# How a nanobody's side chains meet the edge of a stress-response A/B barrel

The target is a stress-response A/B barrel domain-containing protein from the Terrabacteria group, and the sequence shown may be one domain of it.

Target sequence: MADARVLRVLLSSRRAGAPTGKQSVVLQHVVLFAFPADLSGEDAAEMRRQITAWPEEIGGITTLRFGSDITGERTRGHQYLLHMEFDDVDALHRYQKHPVHQRFLQWVLERECVPLAFDYQLDDSTVIPVR

The binder is a nanobody, a single antibody domain that usually grips its target through three loops, CDR1, CDR2 and CDR3, carried on a conserved framework. Residues in both chains are numbered sequentially from the first one shown.

Starting nanobody: QVQLQESGGGLVQPGGSLRLSCAASGRIFGIDAASWFRQAPGKEREFVAVAVSYLDMTFYADSVQGRFTVSRDDAKNTVYLQMNSLKPEDTAVYYCAIRALVPGGGYESYWGQGTQVTVSA

The predicted pose of the binder on its target:
């Protein structure tokens, strides 16, 4: 197994009617975007247009959220956040290699953006009920 | 503080080649992306090429694809732009730019002063 930790978690999540305290493993892909200055209205609209078209153009995206920072606190130069969910790492990698995504990556890099990605899995150890 | 200096510009015949260099001075903590831009008289500055170190990837504007190559020499903290099959339309001031992490956890852009490239018969 090339990724035994990921596979083990995925196998444990296949059970129908999983017991209380176990949940389906879903890969969380979070990206922060740091442009040197706020995008123009035209560029901000184009960024949003491209991202919102991805679920129809790229397979394997199960949830997509995209937003702008609103407080301006401790952002360290990041203005936008993308949060996506995938079934597994393989689905994430197919998305990353997809030509539509590659064109978007070039689009942000042409504008001196630095994307910062963070990937994790939801499971019992990362989901804490708050009552 | 990082400072950038471009060199290697000049006058060249159509079809000729030039190699631009961008030397970074100061303490370098790792450059996430190193880019080339150009600006012709009376035109807006345009993207030419970028080397993205953390992806080990390069990207090019359509107008230079297949003719220009961006590369790095990390030992010299230098970024290069090899320009082949030059055309009069490539005449511009060429700028090097980098995005670098600063103390305090943000990114800053650093730009060079530019180097003139002139392609004429």
């Amino acid at each position: 197994m090339a990724d035994a930790r990921v596979l083990r978690v995925l196998l444990s999540s296949r059970r129908a009617g999983a017991p209380t305290g176990k949940q389906s493993v879903v890969l969380q892909h979070v990206v922060l975007f740091a442009f040197p200055a706020d995008l123009s209205g035209e560029d901000a609209a184009e960024m949003r247009r491209q991202i919102t078209a991805w679920p129809e153009e790229i397979g394997g995206i199960t949830t997509l959220r995209f937003g702008s920072d609103i407080t301006g606190e401790r952002t360290r130069g990041h203005q936008y956040l993308l949060h996506m969910e995938f079934d597994d790492v393989d689905a994430l990698h197919r998305y990353q290699k997809h030509p539509v995504h590659q064109r978007f990556l070039q689009w942000v890099l042409e504008r001196e953006c630095v994307p910062l990605a963070f990937d994790y899995q939801l499971d019992d150890s990362t989901v804490i009920p708050v009552r | 503080q990082v400072q950038l200096q471009e060199s290697g510009g000049g006058l060249v015949q159509p079809g000729g080649s030039l190699r631009l260099s961008c030397a970074a001075s100061g303490r370098i903590f790792g450059i996430d992306a190193a880019s080339w831009f150009r600006q012709a008289p009376g035109k807006e500055r345009e993207f030419v090429a970028v080397a993205v170190s953390y992806l080990d990837m390069t990207f090019y504007a359509d107008s230079v694809q297949g003719r220009f190559t961006v590369s790095r020499d990390d030992a010299k903290n230098t970024v290069y732009l090899q320009m082949n099959s030059l055309k009069p339309e490539d005449t511009a001031v060429y700028y090097c730019a980098i995005r670098a992490l600063v103390p305090g956890g943000g990114y800053e852009s650093y730009w060079g002063q530019g180097t003139q490239v002139t392609v004429s018969a």

Every structure and every effect on binding described here was computed, not measured at the bench.

In the starting model, the nanobody sat against two helical stretches of the target (His93 to Gln106, and Leu109 with Glu110), the strand residues Val114 to Leu116, and nearby loops. From CDR2, Val52 touched Leu109, Leu55 touched Leu105, and Phe59 covered Leu105, Gln106 and Leu109. From CDR3, the Arg99 side chain hydrogen-bonded to the target backbone at Ala34 and Glu112 and lay against Pro36, Glu112 and Val114. Tyr107 met Val114, Ser109 hydrogen-bonded to Glu112, and the backbone of Gly104 hydrogen-bonded to Arg76. The framework added Phe47 on Glu110, Trp111 on Glu112, and a hydrogen bond from the Tyr60 backbone to Gln106.

## V52M

The first mutant changed one CDR2 residue, V52M, and was expected to be a weaker binder than the starting design, which stayed in place. Met52 still touched Leu109, as Val52 had, but the nanobody shifted. Arg45 gained a salt bridge with Glu112 and Tyr54 reached Gln96, while Arg99 lost its hydrogen bonds to the backbone of Ala34 and Glu112 and its contact with Pro36. The longer side chain may have disturbed the fit, with the loss of Arg99's contacts outweighing the gains.

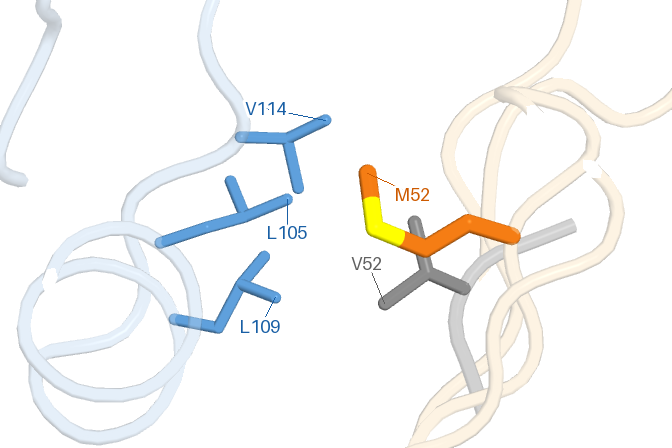
V52M in close-up, with the old side chain in gray, the new one in orange and target residues Leu105, Leu109 and Val114 in blue. Throughout, dashed lines are the polar contacts of just the one model drawn; the text goes by what most predictions agree on, which may be fewer bonds.

## L55N, F59L, R99K and G105V

This mutant combined L55N and F59L in CDR2 with R99K and G105V in CDR3. It was predicted to impair binding severely, and the best design so far was kept. The model did not settle on a trustworthy placement, so its new contacts cannot be read. At stake were the contacts of Leu55 and Phe59 with Leu105 and the Arg99 hydrogen bonds; Gly105 had only grazed Arg76. Replacing greasy Leu55 with polar Asn probably suited Leu105 poorly, but the four mutations cannot be separated.

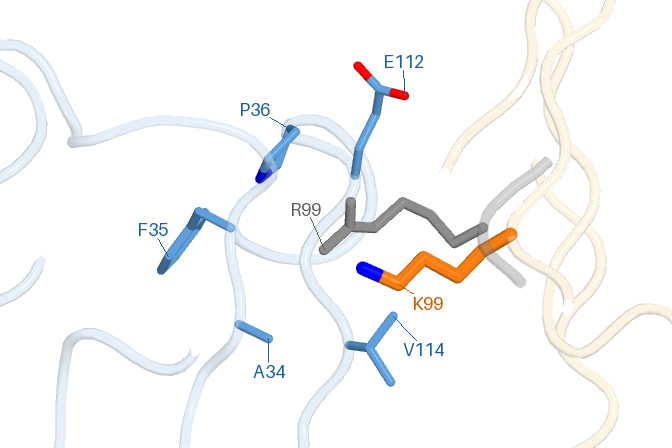
R99K, with the mutant laid onto the earlier design's pose, beside target residues Ala34, Phe35, Pro36, Glu112 and Val114.

## D32E, L55F, F59W and S109G

Here D32E in CDR1 joined L55F and F59W in CDR2 and S109G in CDR3. The modelled interaction got weaker, and the mutant was set aside. Glu32 rested on Val114, which Asp32 had only brushed, and Tyr107 gained Ala34. Phe55, however, had no steady contact where Leu55 had touched Leu105. Trp59 hydrogen-bonded to Gln106 and lay on Gln102 and Gln106, but gave up Leu105 and Leu109. The Tyr60 backbone bond to Gln106 also disappeared. Gly109 has no side chain with which to replace serine's hydrogen bond to Glu112, a likely part of the loss, though not one that can be isolated.

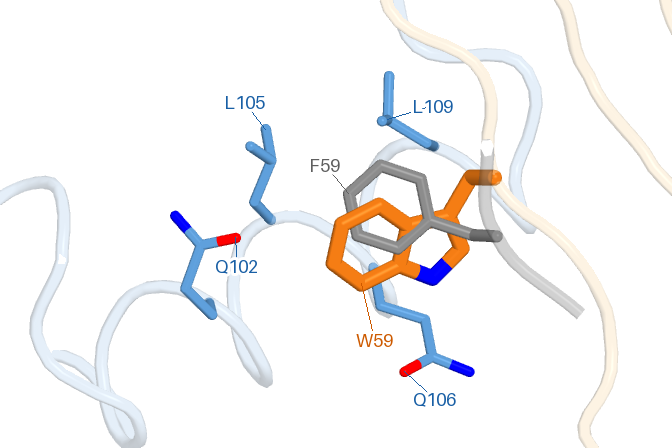
F59W in close-up, with target residues Gln102, Leu105, Gln106 and Leu109.

## Y54V, R99F, G104E and Y107F

Y54V in CDR2 was combined with R99F, G104E and Y107F in CDR3. A large predicted loss followed, leaving the best design so far unchanged. No reliable placement emerged. Before the change, Tyr54 made only marginal contact with Leu109, Val114 and Pro115, whereas Arg99 held the target backbone, Gly104 used its own backbone to bond Arg76, and Tyr107 lay on Val114. Phe99 cannot make the side-chain hydrogen bonds that Arg99 made, which may have contributed, but the share of each mutation is unknown.

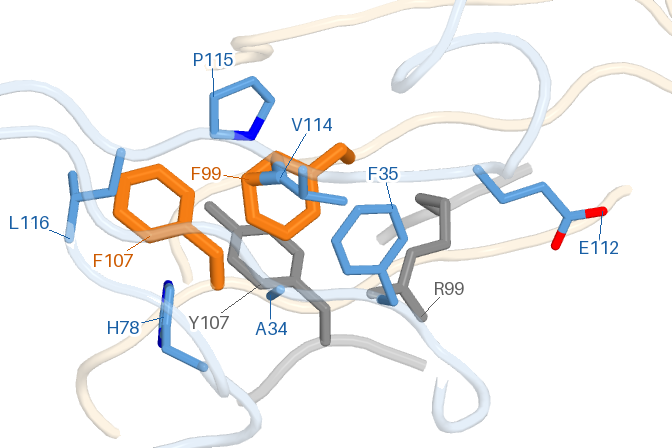
R99F and Y107F in close-up, with target residues Ala34, Phe35, His78, Glu112, Val114, Pro115 and Leu116.

## S109T

The single mutation S109T, in CDR3, was expected to reduce affinity sharply, so Ser109 stayed. Its hydrogen bond to Glu112 was the contact at risk, and the mutant's pose was too uncertain to show what replaced it. Threonine keeps the hydroxyl group, so lost polarity does not account for the result. The extra bulk might, but the contacts do not settle it.

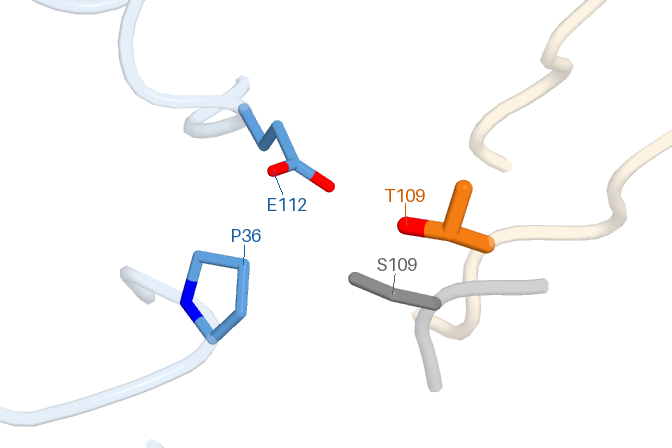
S109T in close-up, with target residues Pro36 and Glu112.

## Y54K, A97S, G106Q and S109R

This mutant carried Y54K in CDR2 and A97S, G106Q and S109R in CDR3. It was predicted to be a much weaker binder and was not carried forward. Tyr54, Ala97 and Gly106 had made only slight contacts, with Ser109 supplying the one firm bond, to Glu112. Arg109 has a charge opposite to that of Glu112, which might have looked favorable on paper. With no dependable pose and four simultaneous mutations, the contacts do not explain the drop.

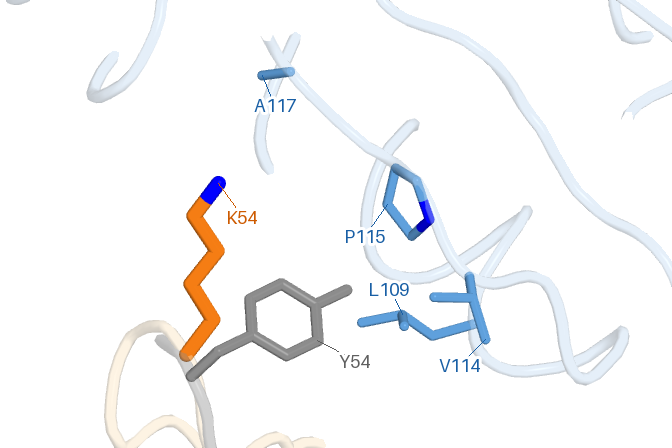
Y54K, with the mutant laid onto the earlier design's pose, beside target residues Leu109, Val114, Pro115 and Ala117.

## D32Y and L55F

D32Y in CDR1 was paired with L55F in CDR2. The pair was predicted to improve binding, and it became the best design so far. Tyr32 settled on Val114 and Pro115, where Asp32 had barely reached Val114, and Tyr107 gained Ala34. Phe55 lost the Leu105 contact and found no steady replacement. The likeliest reason for the gain is that a large aromatic ring suits this nonpolar patch better than a small charged group, although the two mutations were not tested apart.

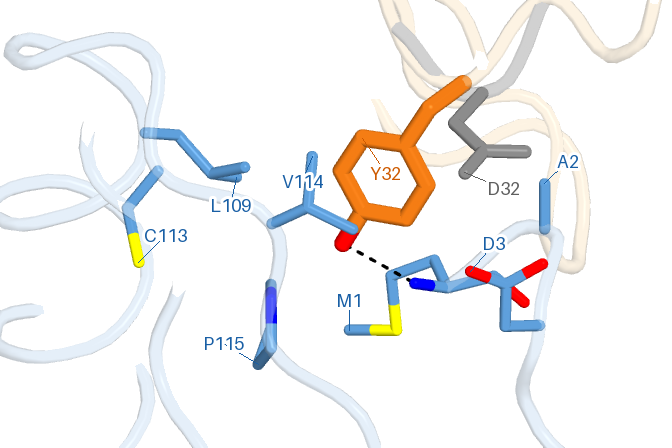
D32Y in close-up, with target residues Met1, Ala2, Asp3, Leu109, Cys113, Val114 and Pro115.

## S109M

S109M was made alone on that new background. The modelled interaction became stronger, and the mutant was carried forward. Met109 gave up serine's hydrogen bond to Glu112 but lay across Glu112 and Val114. The whole nanobody shifted: Phe37 met Glu112, Arg45 formed a salt bridge with it, and Tyr54 reached Gln96, while Tyr32 lost Val114 and both Val52 and Phe59 lost Leu109. Methionine's longer, nonpolar side chain probably helped by covering Val114, with the shift adding contacts around it.

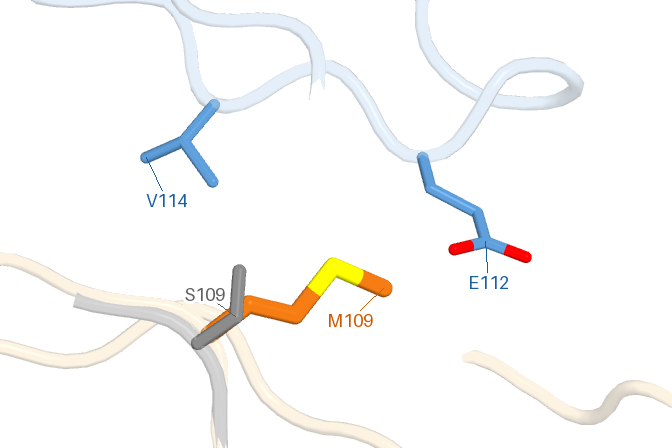
S109M, with the old binder laid onto the new pose, beside target residues Glu112 and Val114.

## F55W and F59H

Both mutations, F55W and F59H, fell in CDR2. Binding was predicted to be greatly impaired, so both phenylalanines remained. In the best design so far, Phe55 lay against His93, Gln96 and Lys97, and Phe59 against Gln102, Leu105 and Gln106. Trp55 kept His93 and Lys97 but lost Gln96. His59 kept Gln106, adding a hydrogen bond, but lost Gln102 and Leu105. Tyr54 also left Gln96. The more polar histidine was probably a poorer partner for Leu105, though the effects of the two mutations remain entangled.

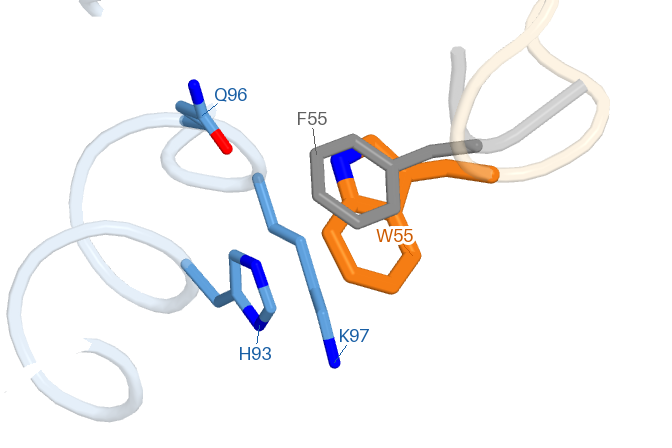
F55W in close-up, with target residues His93, Gln96 and Lys97.

## M57S, F59A, Y107M and M109R

This mutant joined M57S and F59A in CDR2 to Y107M and M109R in CDR3. It was expected to be a far weaker binder, and the best design so far stood. Ser57 lost Met57's contact with Gln102, and Ala59 touched only Gln106 and Leu109. Met107 rested on Val114. Arg109 formed a salt bridge with Glu112 and met Pro36, but no longer covered Val114. As the pose shifted, the Arg45 salt bridge and Phe55's contact with His93 were lost, while Val52 and Tyr32 regained Val114. Smaller side chains at 57 and 59 plausibly left less surface covered, which the new salt bridge did not offset.

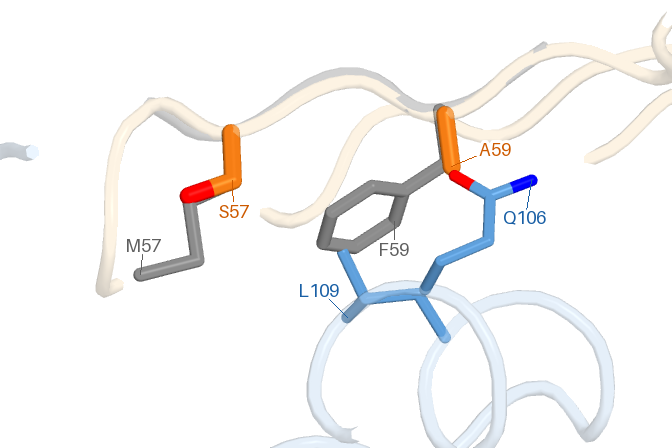
F59A and M57S, with the old binder laid onto the new pose, beside target residues Gln106 and Leu109.

## V52I and F55R

V52I and F55R, both in CDR2, came next. Together they produced a large predicted loss and were dropped. Ile52 made firmer contact with Leu109 than Val52 had, and Arg99 regained a hydrogen bond to the Ala34 backbone. Arg55, though, only skimmed Gln96 and Lys97 and lost His93, while Met57 and Phe59 both left Gln102. Placing a positive charge near Lys97 was probably unfavorable, although V52I changed at the same time.

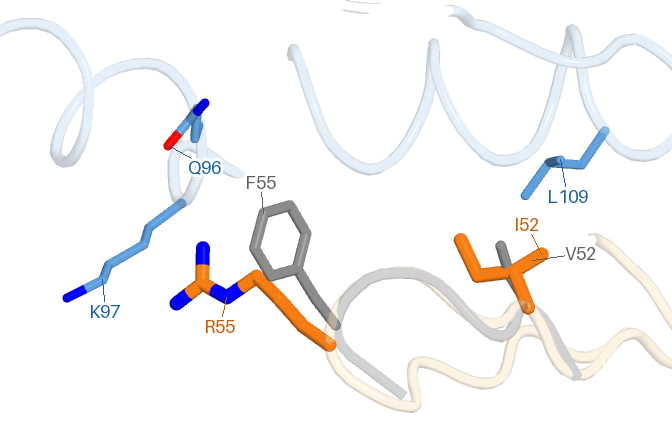
F55R and V52I, with the old binder laid onto the new pose, beside target residues Gln96, Lys97 and Leu109.

## Y32V and F55D

Y32V in CDR1 was combined with F55D in CDR2. The mutant was predicted to bind much more weakly, so Tyr32 and Phe55 were retained. Tyr32 had been resting on Pro115, and Phe55 on His93, Gln96 and Lys97. The new pose could not be trusted. Aspartate's charge is opposite to that of Lys97, so charge alone does not explain the fall; losing two aromatic surfaces at once is a more plausible cause.

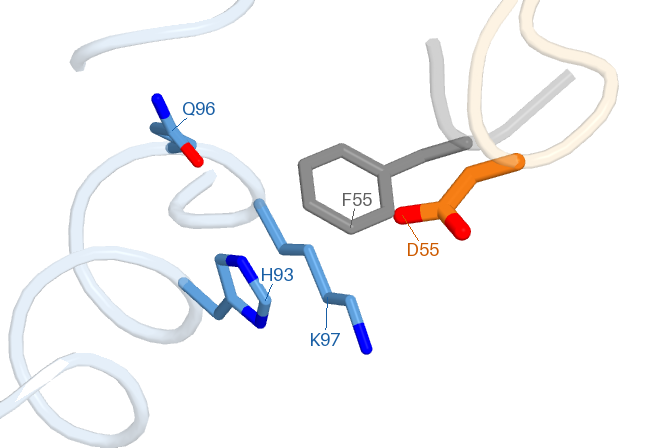
F55D, with the mutant laid onto the earlier design's pose, beside target residues His93, Gln96 and Lys97.

## M109T

M109T changed a single CDR3 residue and was expected to reduce affinity strongly; Met109 stayed. Thr109 made no steady contact, whereas Met109 had covered Glu112 and Val114. Arg99 also lost its hydrogen bonds to the backbone of Leu109 and Cys113. Val52 and Phe59 regained Leu109, and the Gly104 backbone again bonded Arg76, but these did not compensate. The shorter, more polar side chain probably could not cover the same surface.

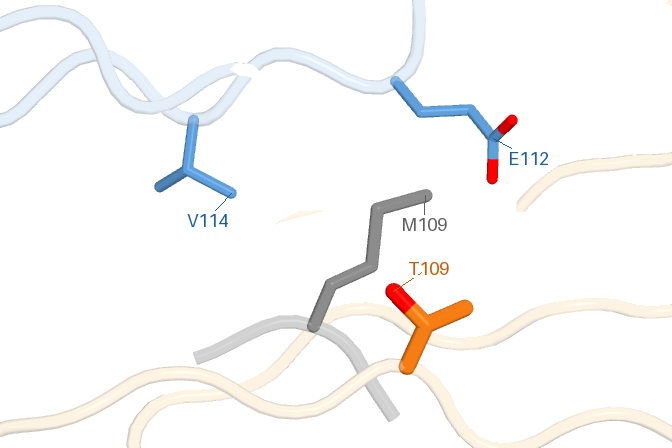
M109T in close-up, with target residues Glu112 and Val114.

## I31T, Y54E, D56G and G106Y

Four mutations came together: I31T in CDR1, Y54E and D56G in CDR2, and G106Y in CDR3. This mutant was predicted to enhance affinity and became the best design so far. Residues 31 and 56 had no steady target contact before or after. Glu54 merely grazed Gln96 and Leu105, which Tyr54 had covered. The visible gain was Tyr106, which lay on Arg76 where Gly106 had touched nothing steadily. An aromatic ring beside a positively charged side chain is often favorable and may have helped, but the gain belongs to the set.

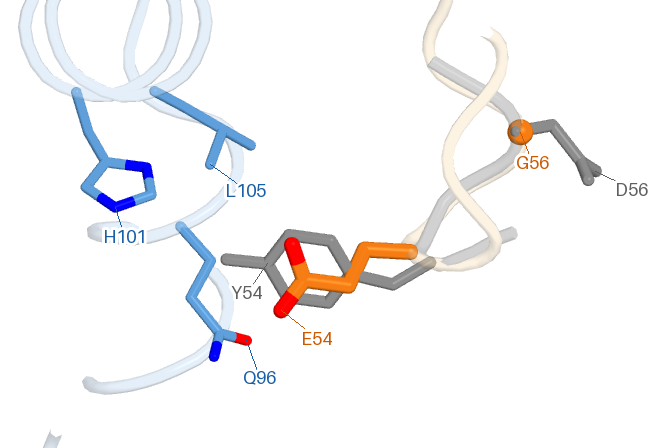
Y54E and D56G in close-up, with target residues Gln96, His101 and Leu105.

## Y32D, F59I, Y106F and Y107F

Y32D in CDR1 and F59I in CDR2 were joined by Y106F and Y107F in CDR3. The modelled interaction weakened greatly, and the mutant was rejected. Its placement was unreliable. The residues replaced had covered Pro115 (Tyr32), Gln102, Leu105 and Gln106 (Phe59), Arg76 (Tyr106), and Val114 and Leu116 (Tyr107). Putting a charged aspartate beside Pro115 was probably costly, but the other three mutations may matter as much.

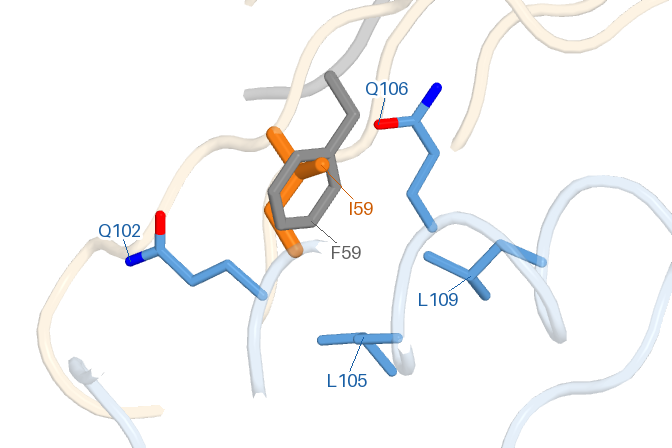
F59I in close-up, with target residues Gln102, Leu105, Gln106 and Leu109.

## The final design

The best design overall was the mutant that introduced I31T, Y54E, D56G and G106Y, built on D32Y, L55F and S109M. It was predicted to bind far more strongly than the starting nanobody, with a confidently modelled interface.

Final nanobody: QVQLQESGGGLVQPGGSLRLSCAASGRIFGTYAASWFRQAPGKEREFVAVAVSEFGMTFYADSVQGRFTVSRDDAKNTVYLQMNSLKPEDTAVYYCAIRALVPGGYYEMYWGQGTQVTVSA

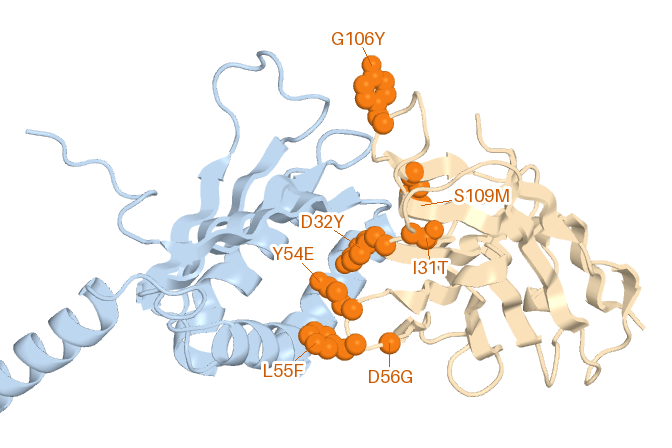
The whole final complex, with the target in pale blue, the binder in pale orange, and side chains that differ from the start as orange spheres.

## What this target wants from a binder

The predictions favor a broad, mostly nonpolar and aromatic surface, framed by a few well-placed polar contacts.

Position 109 gives the clearest lesson, because single mutations tested it. Methionine, long and nonpolar, was favored over serine beside Glu112 and Val114, and threonine did poorly in both backgrounds. Arginine also failed there, even with a salt bridge to Glu112, but only alongside other mutations.

In CDR2, the predictions favor phenylalanine at 59, over Gln102, Leu105 and Gln106. Leucine, tryptophan, histidine, alanine and isoleucine all appeared in weaker mutants, though never alone. Phenylalanine at 55 suits His93, Gln96 and Lys97 in the final pose; it did not help in every earlier combination, and its replacements were always tested with other changes. Valine is the safer choice at 52, since methionine alone weakened the predicted binding.

At 32, tyrosine beside Pro115 looks better than a small or acidic side chain, again from combined mutations. In CDR3, Arg99 is worth keeping for its hydrogen bonds to the target backbone, as is Tyr107 for Val114 and Leu116. Tyrosine at 106 offers a promising contact with Arg76, but its own contribution remains untested.

The main things to avoid are trimming the aromatic residues of CDR2, placing positive charge near Lys97, and trading nonpolar cover at 109 for a single polar bond.